# Designing a minibinder for the type III chaperone ShcV

Target, ShcV from Pseudomonadota: MRAHELTRQLLREYSRHTSKPSVELNEQGAAVVTVDPDVTITLYLGEQADSLLFLADIIALTPSPRDDAMIRALLMHSFPGYRTRGGALLINEASNSLVFSYERKLNELTPVTLENVIGNLSQVVLYFRRKATELRLG

Starting binder: GSLSIPINVDGETYYNYFDSDEPSEQELEDFARMLVEMKPDLTDEEINKIASKLSDEDKKKLIELYKKYKGQ

All structures and binding effects described here are predicted by computer, and none is measured experimentally.

## The first loop and the helices

Problem: The first design makes two binder edits, D10→N and Y69→W. D10, in a loop, forms a backbone hydrogen bond with the target's R130, while Y69 in helix 3 grazes the target's P80. What happens?

Solution: The result is a large predicted loss, and the model cannot place the binder reliably. Lost charge or added bulk could be responsible. The starting binder remains the current lead.

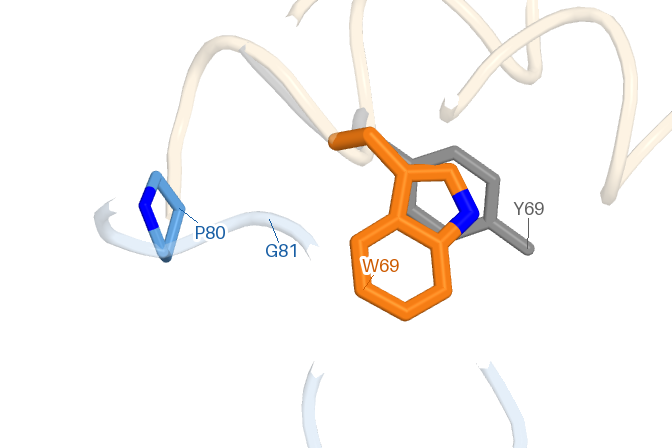
Y69→W overlaid on the earlier pose near target P80 and G81, with the old side chain gray, the new one orange and target residues blue. Here and below, any dashes link polar atoms that lie close in one sampled model; some don't hold up in repeat predictions, and the text doesn't count them.

Problem: Binder E37 in helix 1 hydrogen-bonds to the target's H77, S78 and Y127 and lies against S78, Y82, Y127 and F128. What does E37→L do?

Solution: This design is far more likely to bind, by the model, and becomes the current lead. L37 rests against S78, Y127 and F128 and keeps the backbone bond to Y127. Leucine probably suits this aromatic patch because it avoids the cost of stripping water from a charge.

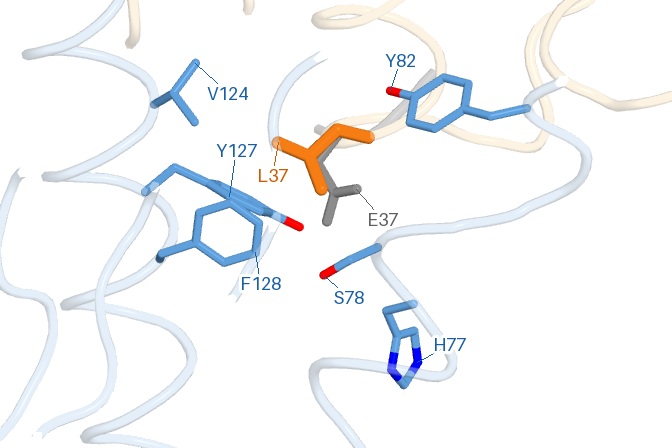
E37→L among target H77, S78, Y82, Y127 and F128.

## The second strand

Problem: Binder Y14 lies against the target's L126 and Y127. Y17 contacts the target's G119 and N120, with a backbone bond to N120. How do Y14→F and Y17→R fare?

Solution: The pair is expected to hurt badly and is dropped. No dependable pose emerges. Y14→F removes only a hydroxyl, so replacing Y17's flat ring with a flexible, charged chain is the likelier cause, though this is not isolated.

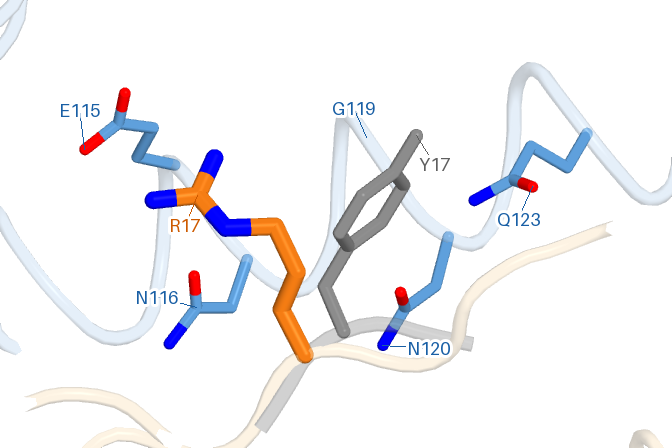
Y17→R beside target N116, G119, N120 and Q123.

Problem: Binder E12 leans on the target's R130, and Y15 makes a backbone bond to the target's Q123. What follows from E12→D with Y15→D?

Solution: The predicted effect is strongly negative, the placement becomes uncertain, and the current lead stands. Aspartate is poorly suited to strands, so two together may unsettle the backbone that meets the target.

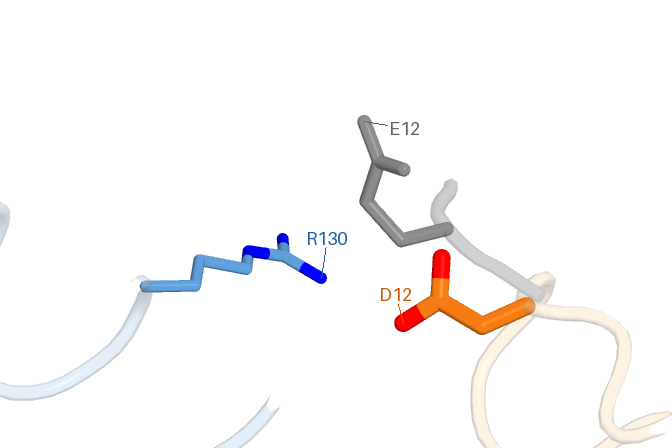
E12→D overlaid on the earlier pose near target R130.

## Helices 1 and 3

Problem: Binder R33 in helix 1 contacts the target's Y82 and G86, while K70 in helix 3 has no lasting contact. What do R33→F and K70→T change?

Solution: Predicted binding is about level, so neither is kept. F33 sits against G81 and Y82, T70 stays clear, and binder D30 gains a salt bridge to the target's R85. The rearranged contacts seem to be an even trade.

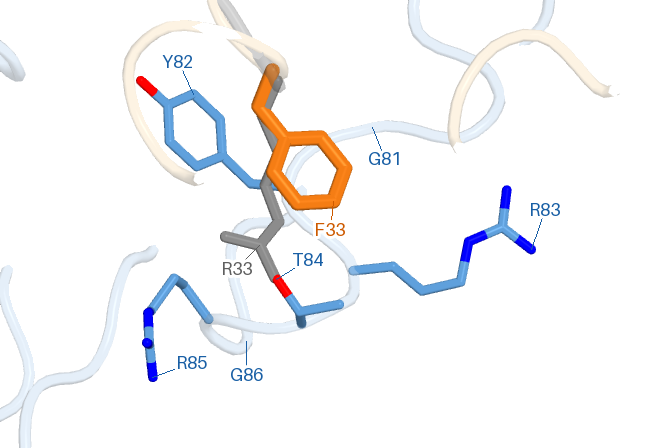
R33→F beside target G81, Y82, R85 and G86.

Problem: In binder helix 3, K68 makes no regular contact and Y69 brushes the target's P80. Do K68→E and Y69→F matter?

Solution: The model sees essentially no change, and the current lead stays. E68 remains free, F69 skims the target's P80 and G81, and binder R33 loses its contacts with Y82 and G86. Helix 3 appears peripheral to the interface.

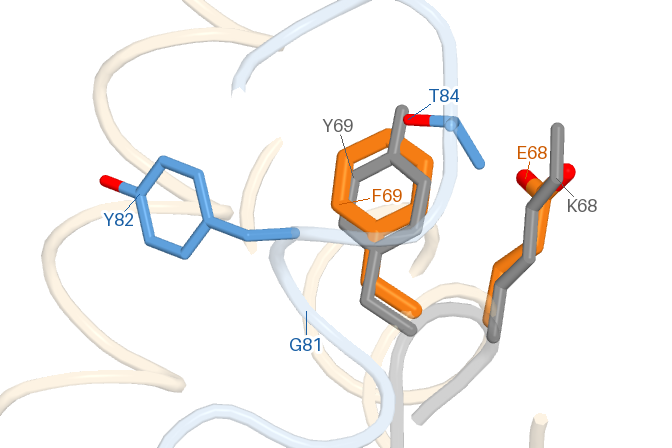
Y69→F and K68→E with target G81, Y82 and T84.

Problem: Neither K68 nor K70 of the binder touches the target consistently. What about K68→R with K70→L?

Solution: This design is less likely to bind, by the model, and is set aside. R68 stays clear, L70 grazes the target's P80, and binder R33 loses touch with G86. These small shifts do not explain the outcome.

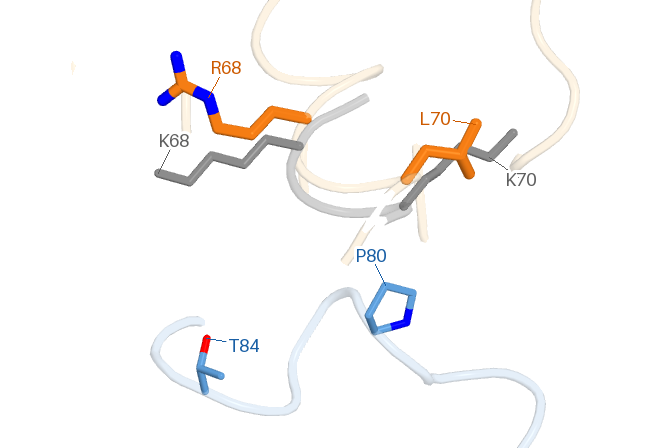
K70→L and K68→R with target P80 and T84.

## Contacts from V112 to R130 on the target

Problem: Binder D19, in the loop after strand 2, touches the target's V112. M34 in helix 1 rests on the target's N120. How does D19→N with M34→Q turn out?

Solution: A large predicted loss rules the pair out. With no trustworthy pose, the cause is uncertain, but polar glutamine may be a poor substitute for methionine's nonpolar packing.

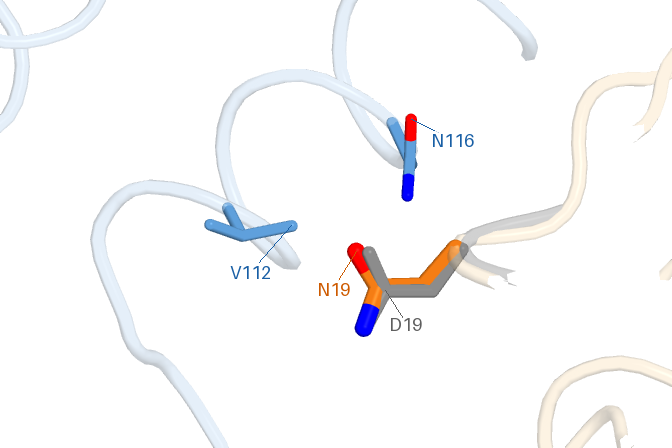
D19→N overlaid on the earlier pose near target V112 and N116.

Problem: Binder D10 and Y15 make backbone bonds to the target's R130 and Q123, respectively. What is the effect of D10→Y and Y15→H?

Solution: They are expected to hurt severely and are discarded. The model finds no convincing arrangement. Side chains influence the shape of a loop or strand, so either edit might disturb even a bond made by the backbone.

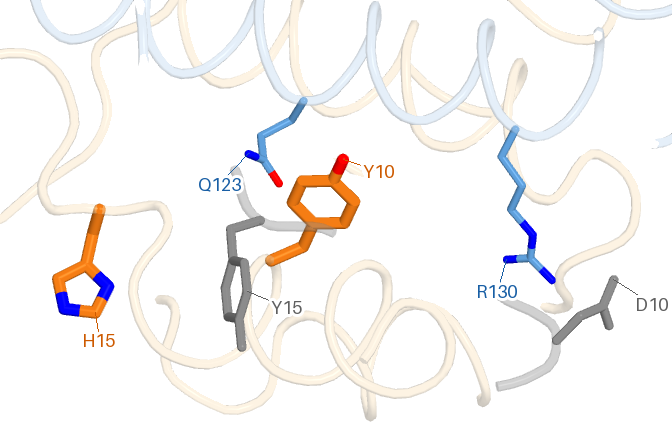
D10→Y and Y15→H overlaid on the earlier pose near target Q123 and R130.

Problem: Binder M34 sits against the target's N120. What does M34→R do alone?

Solution: The design is far less likely to bind, by the model, and loses its well-defined pose, so M34 stays. Arginine probably forces a bulky charge into a space that suits a nonpolar chain. This also casts suspicion on M34→Q in the earlier pair.

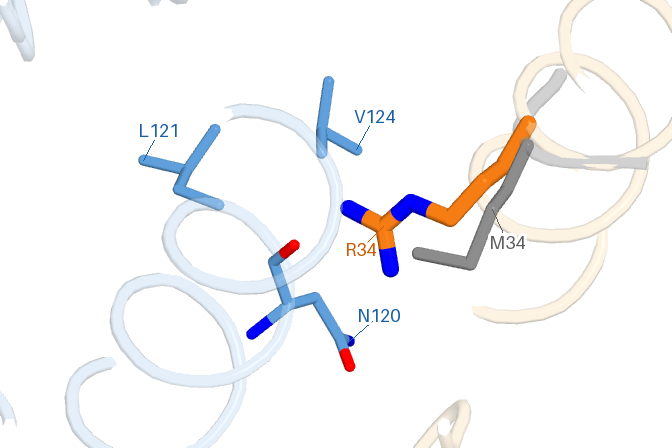
M34→R overlaid on the earlier pose near target N120, L121 and V124.

## Around the target's R85 and N120

Problem: Binder N16 in strand 2 only skims the target's N120, and R33 contacts the target's Y82 and G86. What comes of N16→Y with R33→L?

Solution: The pair brings a predicted gain and gives the new current lead. Y16 packs against N120, and L33 against Y82 and T84. Binder Q26 and D30 gain contact with the target's R85, though D30 loses its bond to Y102. The larger ring may help, as may removing a positive charge near R85. Since the design with F33 was neutral, charge removal alone is a doubtful explanation.

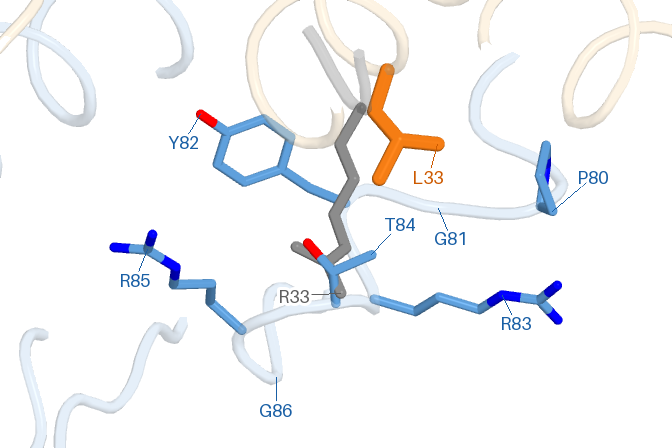
R33→L beside target Y82, T84, R85 and G86.

Problem: Binder D19 now touches the target's T113 and hydrogen-bonds to N116. D30 in helix 1 bonds to the target's T84 and forms a salt bridge with R85. How do D19→N and D30→E fare?

Solution: The predicted effect is positive, and both enter the current lead. N19 keeps its predecessor's contacts and adds V112. E30 hydrogen-bonds to the target's Y102 and pairs with R104, while binder E29 takes over the bridge to R85. Glutamate's extra reach plausibly lets the helix engage both arginines, although the credit cannot be divided between the edits.

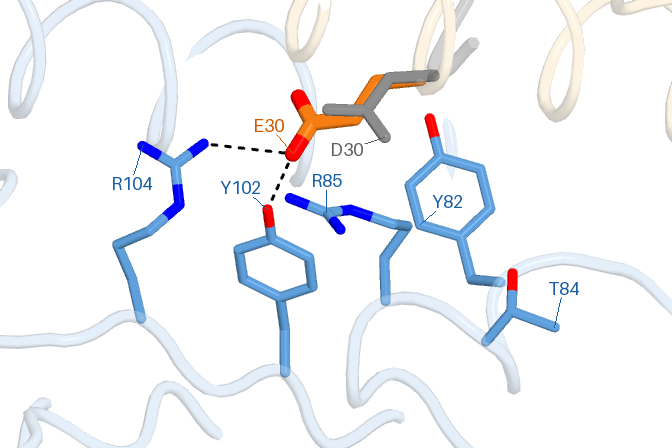
D30→E among target T84, R85, Y102 and R104.

Problem: Binder Q26 in helix 1 leans on the target's R85. What does Q26→D do?

Solution: The predicted effect is about neutral, and Q26 is retained. D26 forms salt bridges with the target's R85 and R104, while binder L33 loses contact with G81. Both arginines already have acidic partners, so another may add little.

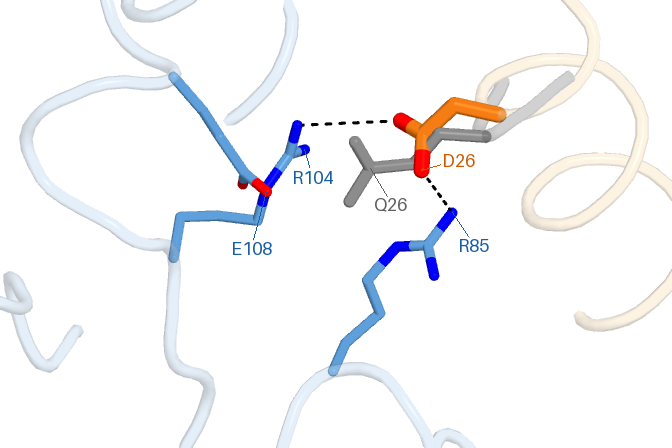
Q26→D near target R85, R104 and E108.

Problem: Binder Q26 still touches the target's R85. L37 lies against the target's Y127 and F128, with backbone bonds to H77 and Y127. What happens with Q26→E and L37→D?

Solution: The predicted loss is large, no reliable pose remains, and both edits are dropped. An acid at 26 was just tolerated, so the likely cause is returning a charge to the aromatic patch, where leucine outperformed glutamate.

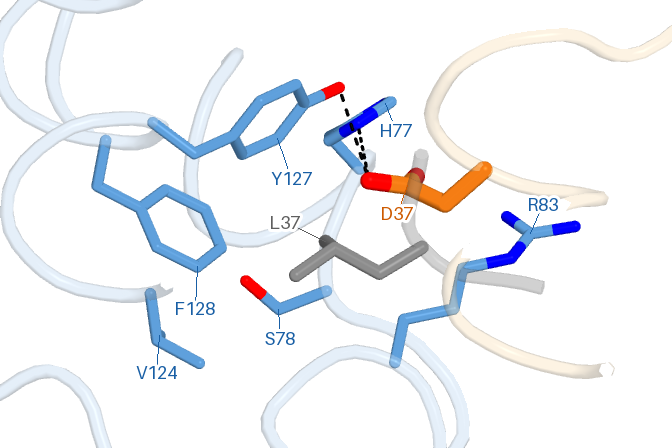
L37→D among target H77, S78, Y127 and F128.

## The strands and their neighbours

Problem: Binder D10 holds its backbone bond to the target's R130, and Y14 covers the target's L126 and Y127. How does D10→N with Y14→R perform?

Solution: The pair is expected to hurt greatly, leaving the placement unresolved and the current lead unchanged. Arginine may cover this nonpolar surface poorly and repel R130. However, D10→N also appeared in an earlier large loss, so either edit could be responsible.

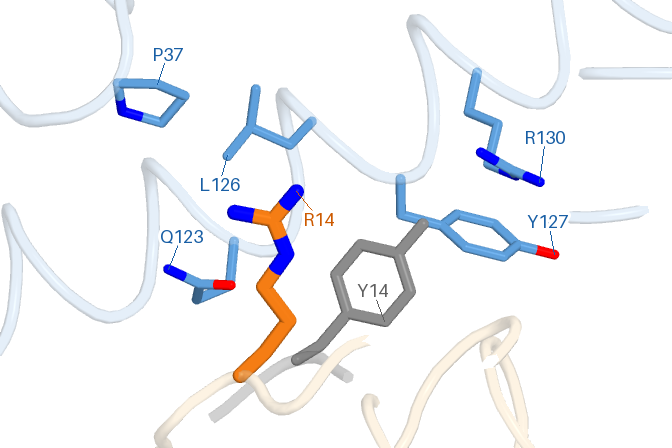
Y14→R near target Q123, L126, Y127 and R130.

Problem: Binder F18 in strand 2 grazes the target's N116, and the terminal Q72 touches the target's P80. What do F18→A and Q72→R bring?

Solution: This design is more likely to bind, by the model, and becomes the current lead. A18 still only grazes N116, and R72 makes no lasting contact. Elsewhere, binder Y17 gains contact with N116, E30 packs against and hydrogen-bonds to N120, and Q26 leaves R85. The benefit looks indirect, perhaps from the binder settling differently without the bulky ring.

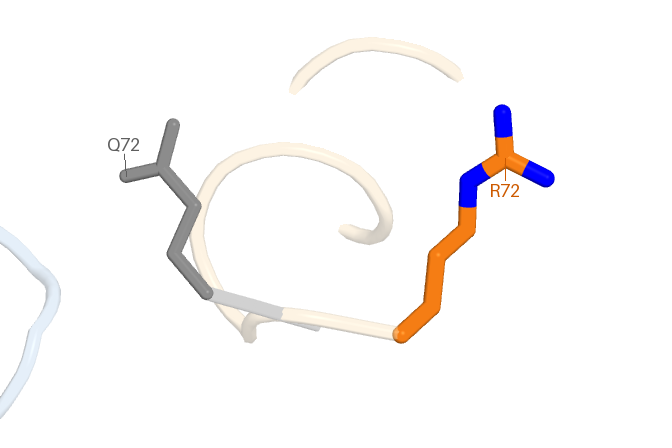
Q72→R with the old binder overlaid on the new pose and no target residue close enough to draw.

Problem: Binder Y14 rests on the target's L126 and Y127, and M38 in helix 1 on V124 and Y127. What is the effect of Y14→F with M38→F?

Solution: It is a predicted loss, so neither is adopted. F14 keeps the same partners, F38 adds the target's Q123, and binder E12 gains a salt bridge to R130. Yet D10 loses its backbone bond to R130, E30 its packing on N120, and L37 its contact with S78. The rigid ring at 38 may displace its neighbours, though Y14's missing hydroxyl could also matter.

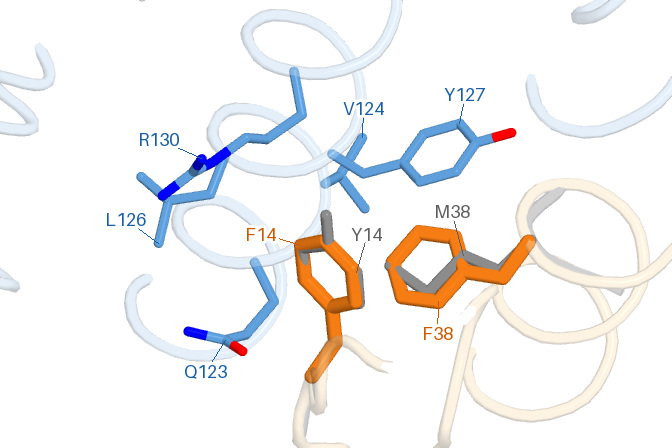
Y14→F and M38→F beside target Q123, V124, L126, Y127 and R130.

Problem: Binder Y15 bonds through its backbone to the target's Q123, and M34 contacts the target's N120 and V124. What follows from Y15→R and M34→Q?

Solution: The predicted effect is negative, and the current lead holds. R15 keeps the backbone bond and leans on Q123. Q34 retains only V124, while binder E30 loses N120 and L37 loses S78. This fits the other results at 34, where polar replacements appear to pack less well than methionine.

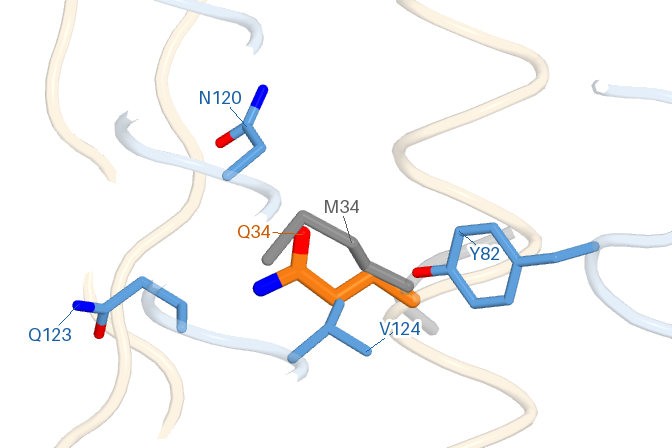
M34→Q among target Y82, N120, Q123 and V124.

## What ShcV wants from a binder

The best design carries E37→L, N16→Y, R33→L, D19→N, D30→E, F18→A and Q72→R. By the model, it is far more likely to bind than the starting binder, and its interface is predicted with confidence.

Final binder: GSLSIPINVDGETYYYYANSDEPSEQELEEFALMLVLMKPDLTDEEINKIASKLSDEDKKKLIELYKKYKGR

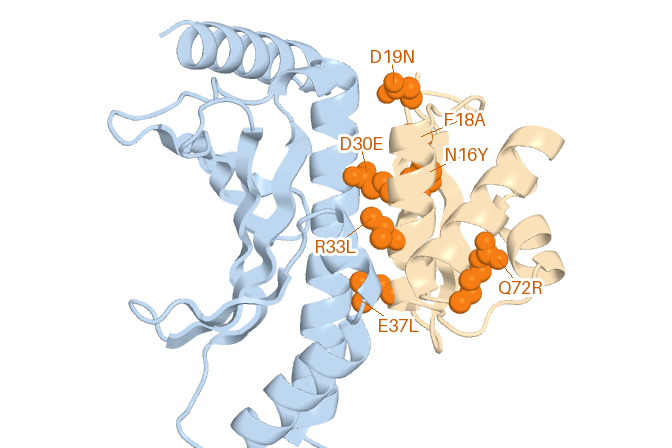
The final complex, with the target pale blue, the binder pale orange and side chains that differ from the start as orange spheres.

The predictions favor a nonpolar face on binder helix 1. Leucine at 37, against the target's Y82, Y127 and F128, has the clearest support from a single edit. Flexible methionines at 34 and 38 cover the target's V124, and L33 meets Y82. Beside this face, binder E29 and E30 pair with the target's R85 and R104, while an extra acid at 26 offers no predicted gain.

Along strand 2, the favored design has tyrosines at 14 through 17, lying along the target's helix from N116 to Y127. Backbone bonds from binder V9, D10, Y15 and Y17 hold this edge, and N19 bonds to the target's N116. Evidence for these positions comes only from paired edits.

The predictions argue against charge at binder 37, polar or charged residues at 34 and, less certainly, a ring at 38 or replacing D10, Y14, Y15 or Y17. Edits to helix 3 bring no predicted benefit.